Our target is the bacterial small ribosomal subunit protein uS17.

Target sequence: MPKRILQGVVVSDKQNKTVVVKVERRFTHPLFQKTVRRTKNYHAHDENGAFKVGDSVTIEETAPISKLKRWRVVEATAEA

Starting antibody Fv: VH: EVQLVESGGGLVQPGGSLRLSCAASGFDFSFFAMTWVRQAPGKGLEWVSVINALGKTYYADSVKGRFTISRHNSKNTLFLQMNSLRAEDTAVYYCAREGARGRLYVWGQGTTVTVSS VL: DIQMTQSPSSLSASVGDRVTITCRASQSNKYGLNWYQQKPGKAPKLLIFAADKLATGAPSRFSGSGSGTDFTLTISSLQPEDFATYYCQQSNDHRSMTFGQGTKLEIK

Every structure and every change in binding we discuss is a computational prediction, not an experimental observation.

## Trial 1: Heavy 31 and light 92

We begin with heavy F31R in CDR-H1 and light N92D in CDR-L3, numbering each chain sequentially. The starting design has no reliable placement on the target, so we cannot say what the old residues touch.

The pair comes out far ahead in the prediction and becomes our template, the design on which further edits are made. Heavy R31 lies across target strand residues Q7, G8 and V9 and hydrogen bonds to S56, while light D92 grazes target K52. A long side chain with a polar tip plausibly suits that strand surface, and an acid suits a nearby lysine, but we cannot divide the credit.

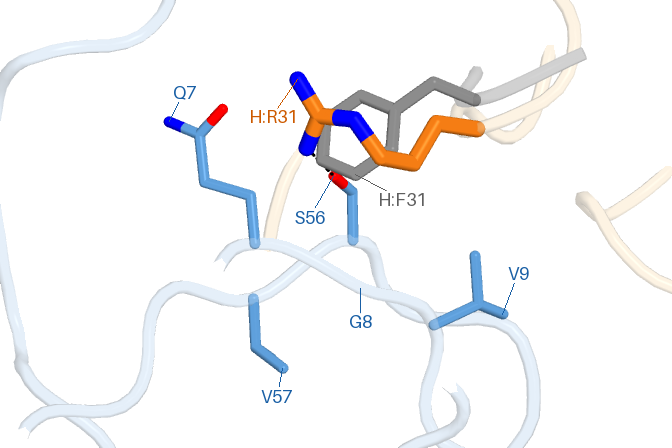
Heavy F31R beside target Q7, G8, V9 and S56, with the old side chain gray, the new one orange and target residues blue. Throughout, dashed lines are the polar contacts of just the one model drawn; the text follows the consensus of the predictions, so the two can differ.

## Trial 2: Heavy 53 and light 31

Next come heavy A53T and light Y31W. In the template, the alanine rests against target V9 and the tyrosine against target A50.

Together they are predicted to be strongly deleterious, and the template stands. The antibody no longer has a dependable placement. Both edits add bulk, so crowding at either site is a reasonable guess.

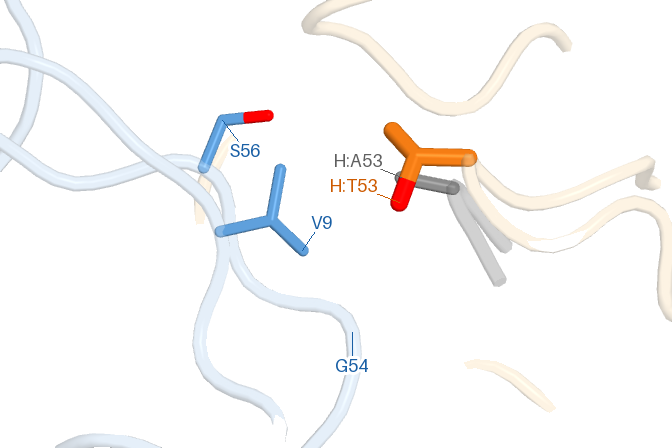
Heavy A53T with target V9, G54 and S56.

## Trial 3: Heavy 31 and 32

Now heavy R31F restores the original phenylalanine, and heavy F32N changes its neighbor. Heavy R31 covers target Q7 through V9 and hydrogen bonds to S56, which heavy F32 also leans on.

This variant comes out behind in the prediction, so we drop it. Heavy F31 still covers the strand and makes a backbone hydrogen bond to target S56, but heavy N32 hardly reaches that serine. The cost could lie in losing either the arginine's tip or the ring next door. Notice that phenylalanine at heavy 31 is compatible with a defined complex here, which hints that light D92 contributes in the first trial.

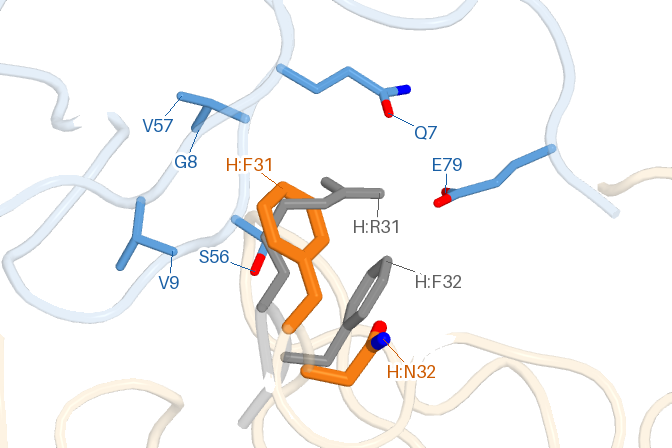
Heavy R31F and F32N with target Q7, G8, V9, S56 and E79.

## Trial 4: Heavy 100

Heavy A100S adds a hydroxyl to a CDR-H3 alanine that sits against target F51.

The edit is predicted to be neutral, and we keep the alanine. Serine holds the F51 contact and adds a backbone hydrogen bond to target E79. Either small residue apparently fits, and the extra bond may only replace one with water.

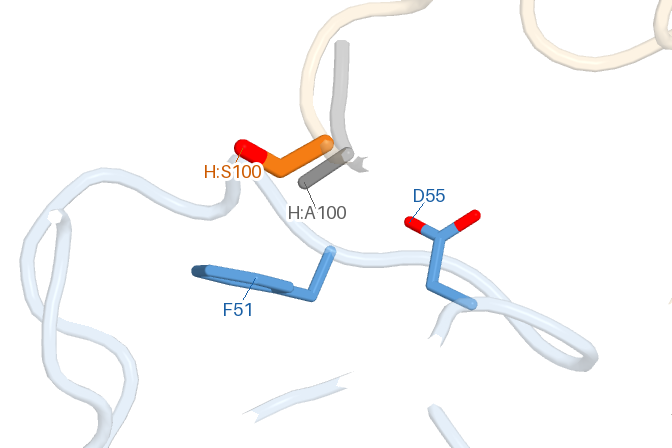
Heavy A100S with target F51 and D55.

## Trial 5: Heavy 101

One residue along, we have heavy R101Y. The arginine touches target A50 and forms a salt bridge with E75.

In the prediction, tyrosine comes out behind and is set aside. It still contacts A50, now with a hydrogen bond between backbones, but offers E75 only a hydrogen bond. Light K30 also lets go of target G49. A neutral hydroxyl is probably a poor substitute for a positive charge beside this glutamate.

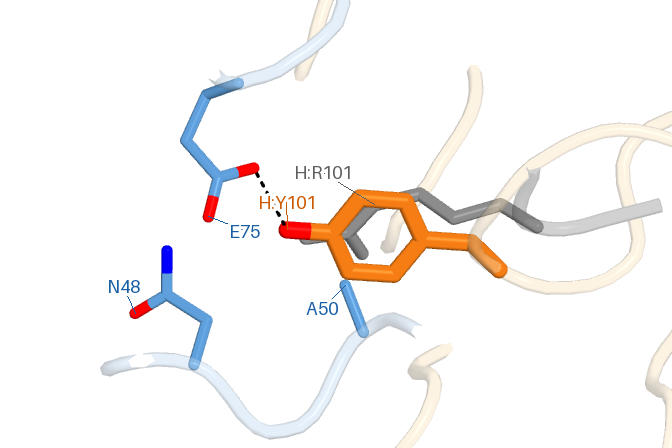
Heavy R101Y with target N48, A50 and E75.

## Trial 6: Heavy 54

Heavy L54G removes a CDR-H2 side chain that nestles against target V9, V11 and G54.

The predicted effect is severely deleterious, so leucine stays. With glycine, no trustworthy complex emerges. The two valines offer a hydrophobic patch that glycine cannot cover, and its flexibility may loosen the loop as well.

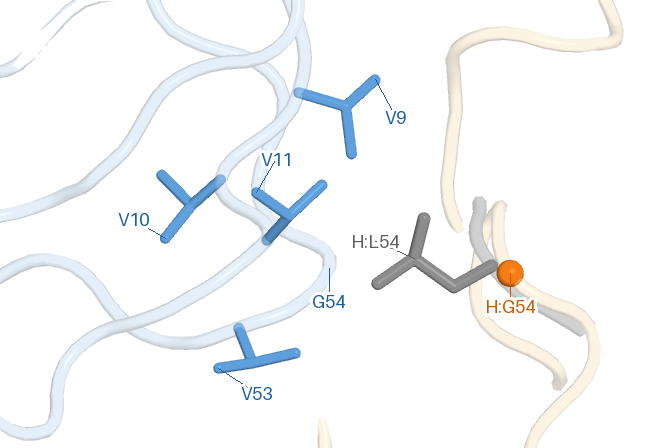
Heavy L54G laid onto the template's pose, with target V9, V11 and G54.

## Trial 7: Lysine at heavy 31

What about heavy R31K? It keeps the positive charge of the arginine that spans target Q7, G8 and V9 and bonds to S56.

Lysine comes out far behind in the prediction, and we retain arginine. The variant has no well-defined position on the target. Charge alone seems insufficient; arginine's flat guanidinium group may supply packing and hydrogen-bond geometry that an amine cannot.

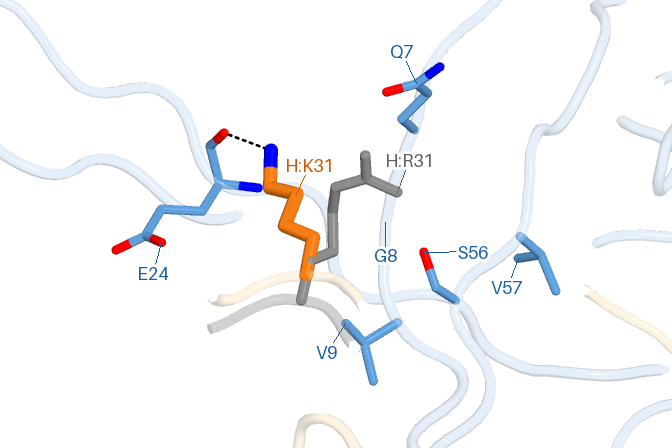
Heavy R31K with target Q7, G8, V9, E24 and S56.

## Trial 8: Tyrosine at heavy 31

Heavy R31Y offers a ring and a hydroxyl in place of that same arginine, on target Q7 through V9 and S56.

This too is predicted to be strongly deleterious, leaving the template unchanged. Again the placement is unreliable. We cannot simply blame aromatic rings, since phenylalanine sits on this strand in trial 3. Perhaps the added hydroxyl fits poorly, but we have no contacts to confirm that.

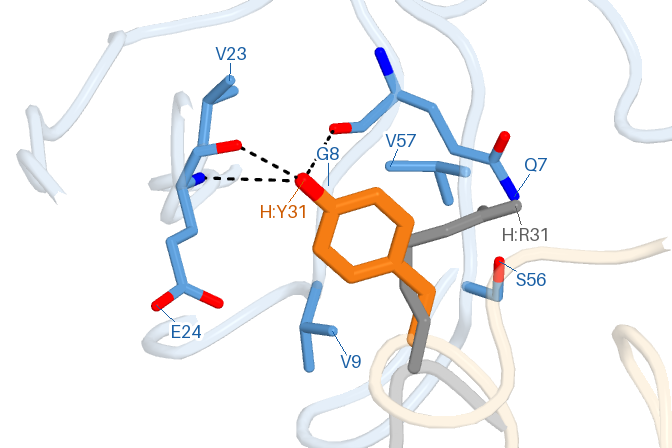
Heavy R31Y with target Q7, G8, V9, V23, E24 and S56.

## Trial 9: Edits across both chains

Here we combine heavy R31S, heavy Y105H, light K30S and light K53L. Heavy R31 has its familiar strand contacts, and heavy Y105 touches target E79. Light K30 meets target G49 and hydrogen bonds to its backbone, while light K53 has no consistent partner.

The combination comes out far behind in the prediction and is discarded. It yields no dependable complex. Given the lysine and tyrosine results, shortening heavy R31 is a natural suspect, though any of the others could contribute.

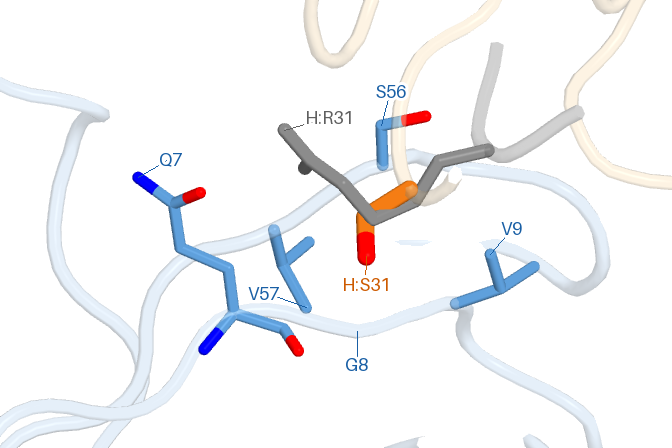
Heavy R31S with target Q7, G8, V9 and S56.

## Trial 10: Heavy 99 and 103

Heavy G99R and heavy R103V effectively move an arginine within CDR-H3. The glycine only brushes target E79, whereas heavy R103 forms a salt bridge with it and hydrogen bonds to the backbone of target A76.

The exchange is neutral in the prediction and is not carried forward. Heavy V103 falls out of steady contact, but heavy R99 touches target A76 and pairs its backbone with that of S56. Elsewhere, heavy A100 gains target D55, heavy E98 comes close to that same acid, and light F49 loses target T77. Gains and losses appear to cancel.

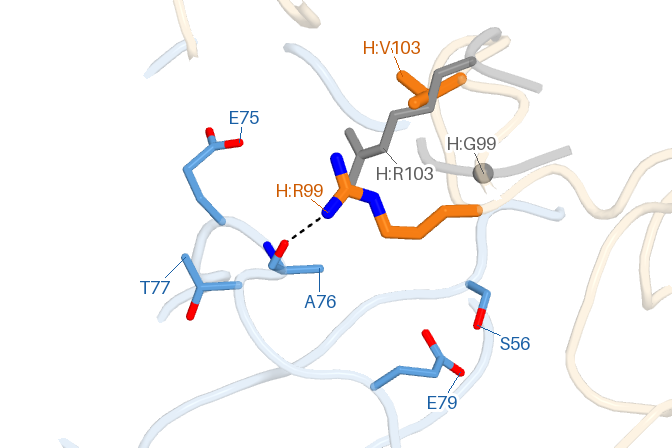
Heavy G99R and R103V with target S56, A76, T77 and E79.

## Trial 11: Heavy 103 and light 93

Now take heavy R103K with light D93A. The arginine engages target A76 and E79; the aspartate makes no lasting contact.

The prediction puts this pair neither ahead nor behind, so the template holds. Heavy K103 preserves the E79 salt bridge, and light A93 touches target K52. Light H94 gains a hydrogen bond to target D55 as light K30 loses its bond to G49. Lysine seems a workable substitute here, perhaps because the main job is supplying charge.

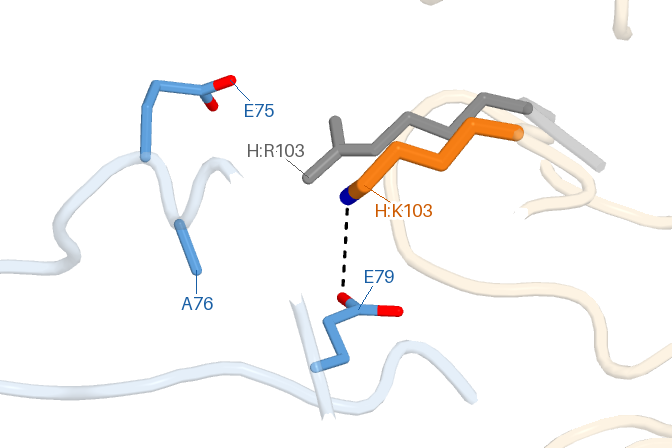
Heavy R103K with target E75, A76 and E79.

## Trial 12: Heavy 32

Heavy F32D replaces the ring lying against target S56 with a short acid.

It is predicted to be deleterious, and we keep phenylalanine. Aspartate scarcely reaches S56. Although hydrogen bonds appear elsewhere, heavy R31 slips off target G8 and V9, and heavy R103 loses its salt bridge to E79. Together with the asparagine in trial 3, this suggests that small polar residues cannot replace the ring's packing.

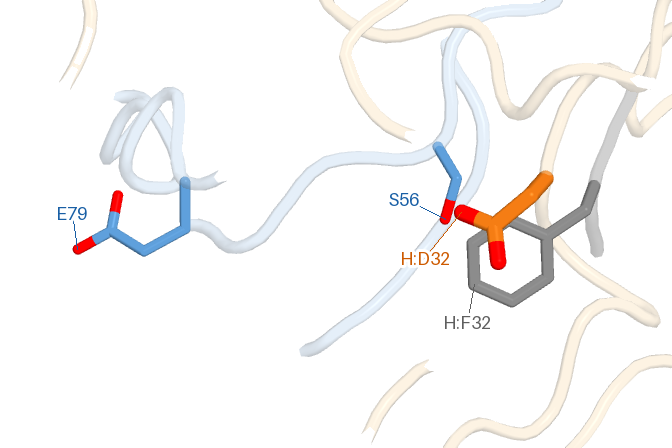
Heavy F32D with target S56 and E79.

## Trial 13: Light 95

Light R95Y changes a CDR-L3 residue with mixed surroundings. The arginine forms a salt bridge with target D55 but also presses against the positively charged K52.

The predicted result is neutral, and the edit is not adopted. Tyrosine keeps the K52 contact and hydrogen bonds to the backbone of target V53, while heavy R103 and Y105 shift from target E79 toward E75. Relief from repulsion may roughly pay for the lost salt bridges.

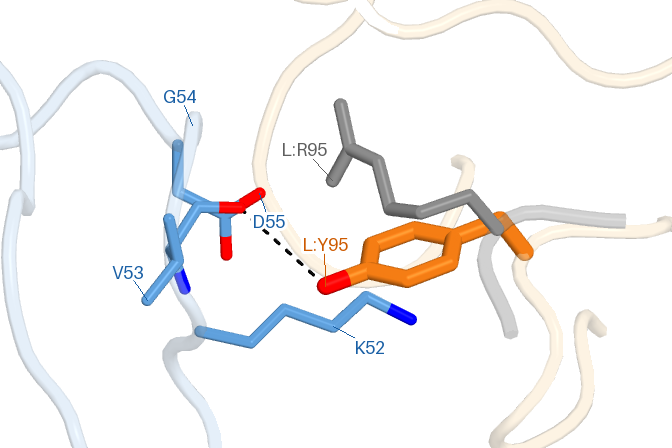
Light R95Y with target K52, V53, G54 and D55.

## Trial 14: Charges on both chains

This trial brings together heavy S30D, heavy R103K, light S91D and light R95N. Heavy S30 just reaches target R26, and light S91 just reaches K52. Heavy R103 engages target A76 and E79, while light R95 contacts K52 and D55.

The set comes out ahead in the prediction and becomes the template. Heavy D30 forms salt bridges with target R26 and R37, despite the nearby acid E24, and heavy D28 also pairs with R26. Heavy K103 bridges to target E75. Light D91 now pairs with target K52, which light N95 touches without a competing charge. Better charge matching is the likely explanation, though no single edit can claim it.

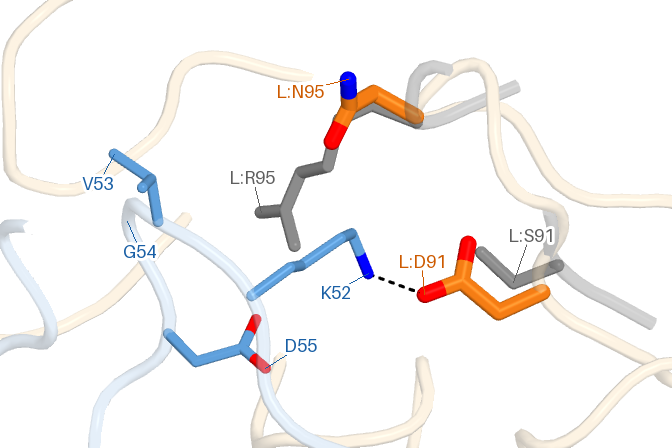
Light R95N and S91D with target K52, V53, G54 and D55.

## Trial 15: Valine at heavy 101

On this template, heavy R101V puts a short hydrophobic residue where arginine forms a salt bridge with target E75.

Valine is predicted to be strongly deleterious, so arginine remains. The new side chain only skims E75, and contacts from heavy A100 to target D55 and light K30 to target G49 disappear. As with tyrosine, losing the charge pair seems to unsettle other parts of the interface.

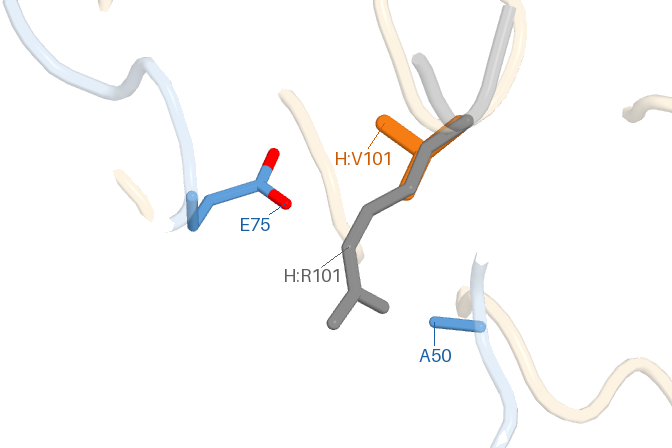
Heavy R101V with target A50 and E75.

## Trial 16: Heavy 98

Heavy E98K reverses the charge of a CDR-H3 residue that has no persistent contact with the target.

The reversal is predicted to be beneficial, and we carry it forward. Its own contacts don't explain why, since heavy K98 merely sits near another positive charge, target K52. Elsewhere, heavy R101 gains target A50, heavy K103 bonds to the A76 backbone, and light Y31 reaches K52, while heavy A100 and light T56 give up contacts. The benefit may come from loop rearrangement, or from removing an acid near target D55.

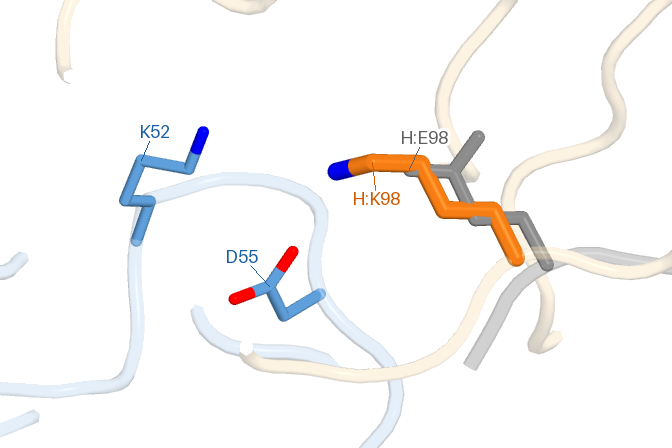
Heavy E98K with target K52 and D55.

## What the predictions favor

That brings us to the best design, far ahead of the start in the prediction and with a confidently modelled interface. It carries heavy S30D, F31R, E98K and R103K, plus light S91D, N92D and R95N.

Final sequence: VH: EVQLVESGGGLVQPGGSLRLSCAASGFDFDRFAMTWVRQAPGKGLEWVSVINALGKTYYADSVKGRFTISRHNSKNTLFLQMNSLRAEDTAVYYCARKGARGKLYVWGQGTTVTVSS VL: DIQMTQSPSSLSASVGDRVTITCRASQSNKYGLNWYQQKPGKAPKLLIFAADKLATGAPSRFSGSGSGTDFTLTISSLQPEDFATYYCQQDDDHNSMTFGQGTKLEIK

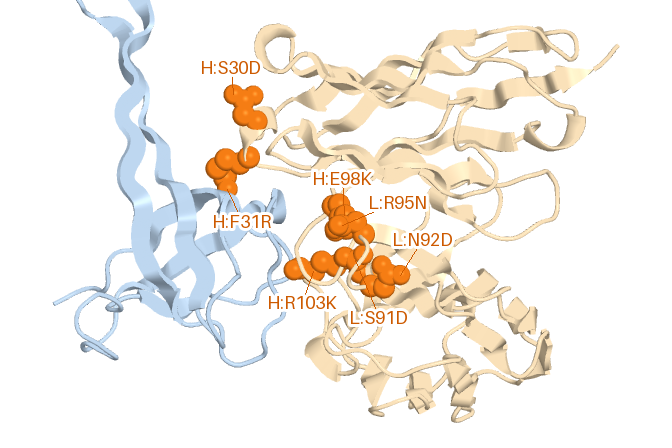
The whole final complex, with the target pale blue, the binder pale orange and side chains that differ from the start as orange spheres.

So what does this target want? Along its strands, the predictions favor close packing: arginine at heavy 31 over target Q7 through V9 and S56, phenylalanine at heavy 32 against S56, and leucine at heavy 54 on V9 and V11.

Around that core, they favor complementary charges. Target E75 and E79 suit arginine at heavy 101 and a basic residue at heavy 103. Target R26 suits an acid at heavy 30, and K52 suits acids at light 91 and 92 with a neutral light 95, although these gains come only in combinations. Lysine is preferred to glutamate at heavy 98, and either alanine or serine serves at heavy 100.

For predicted binding, avoid lysine or tyrosine at heavy 31, small polar residues at heavy 32, glycine at heavy 54, uncharged replacements at heavy 101, and enlarging heavy 53 and light 31 together.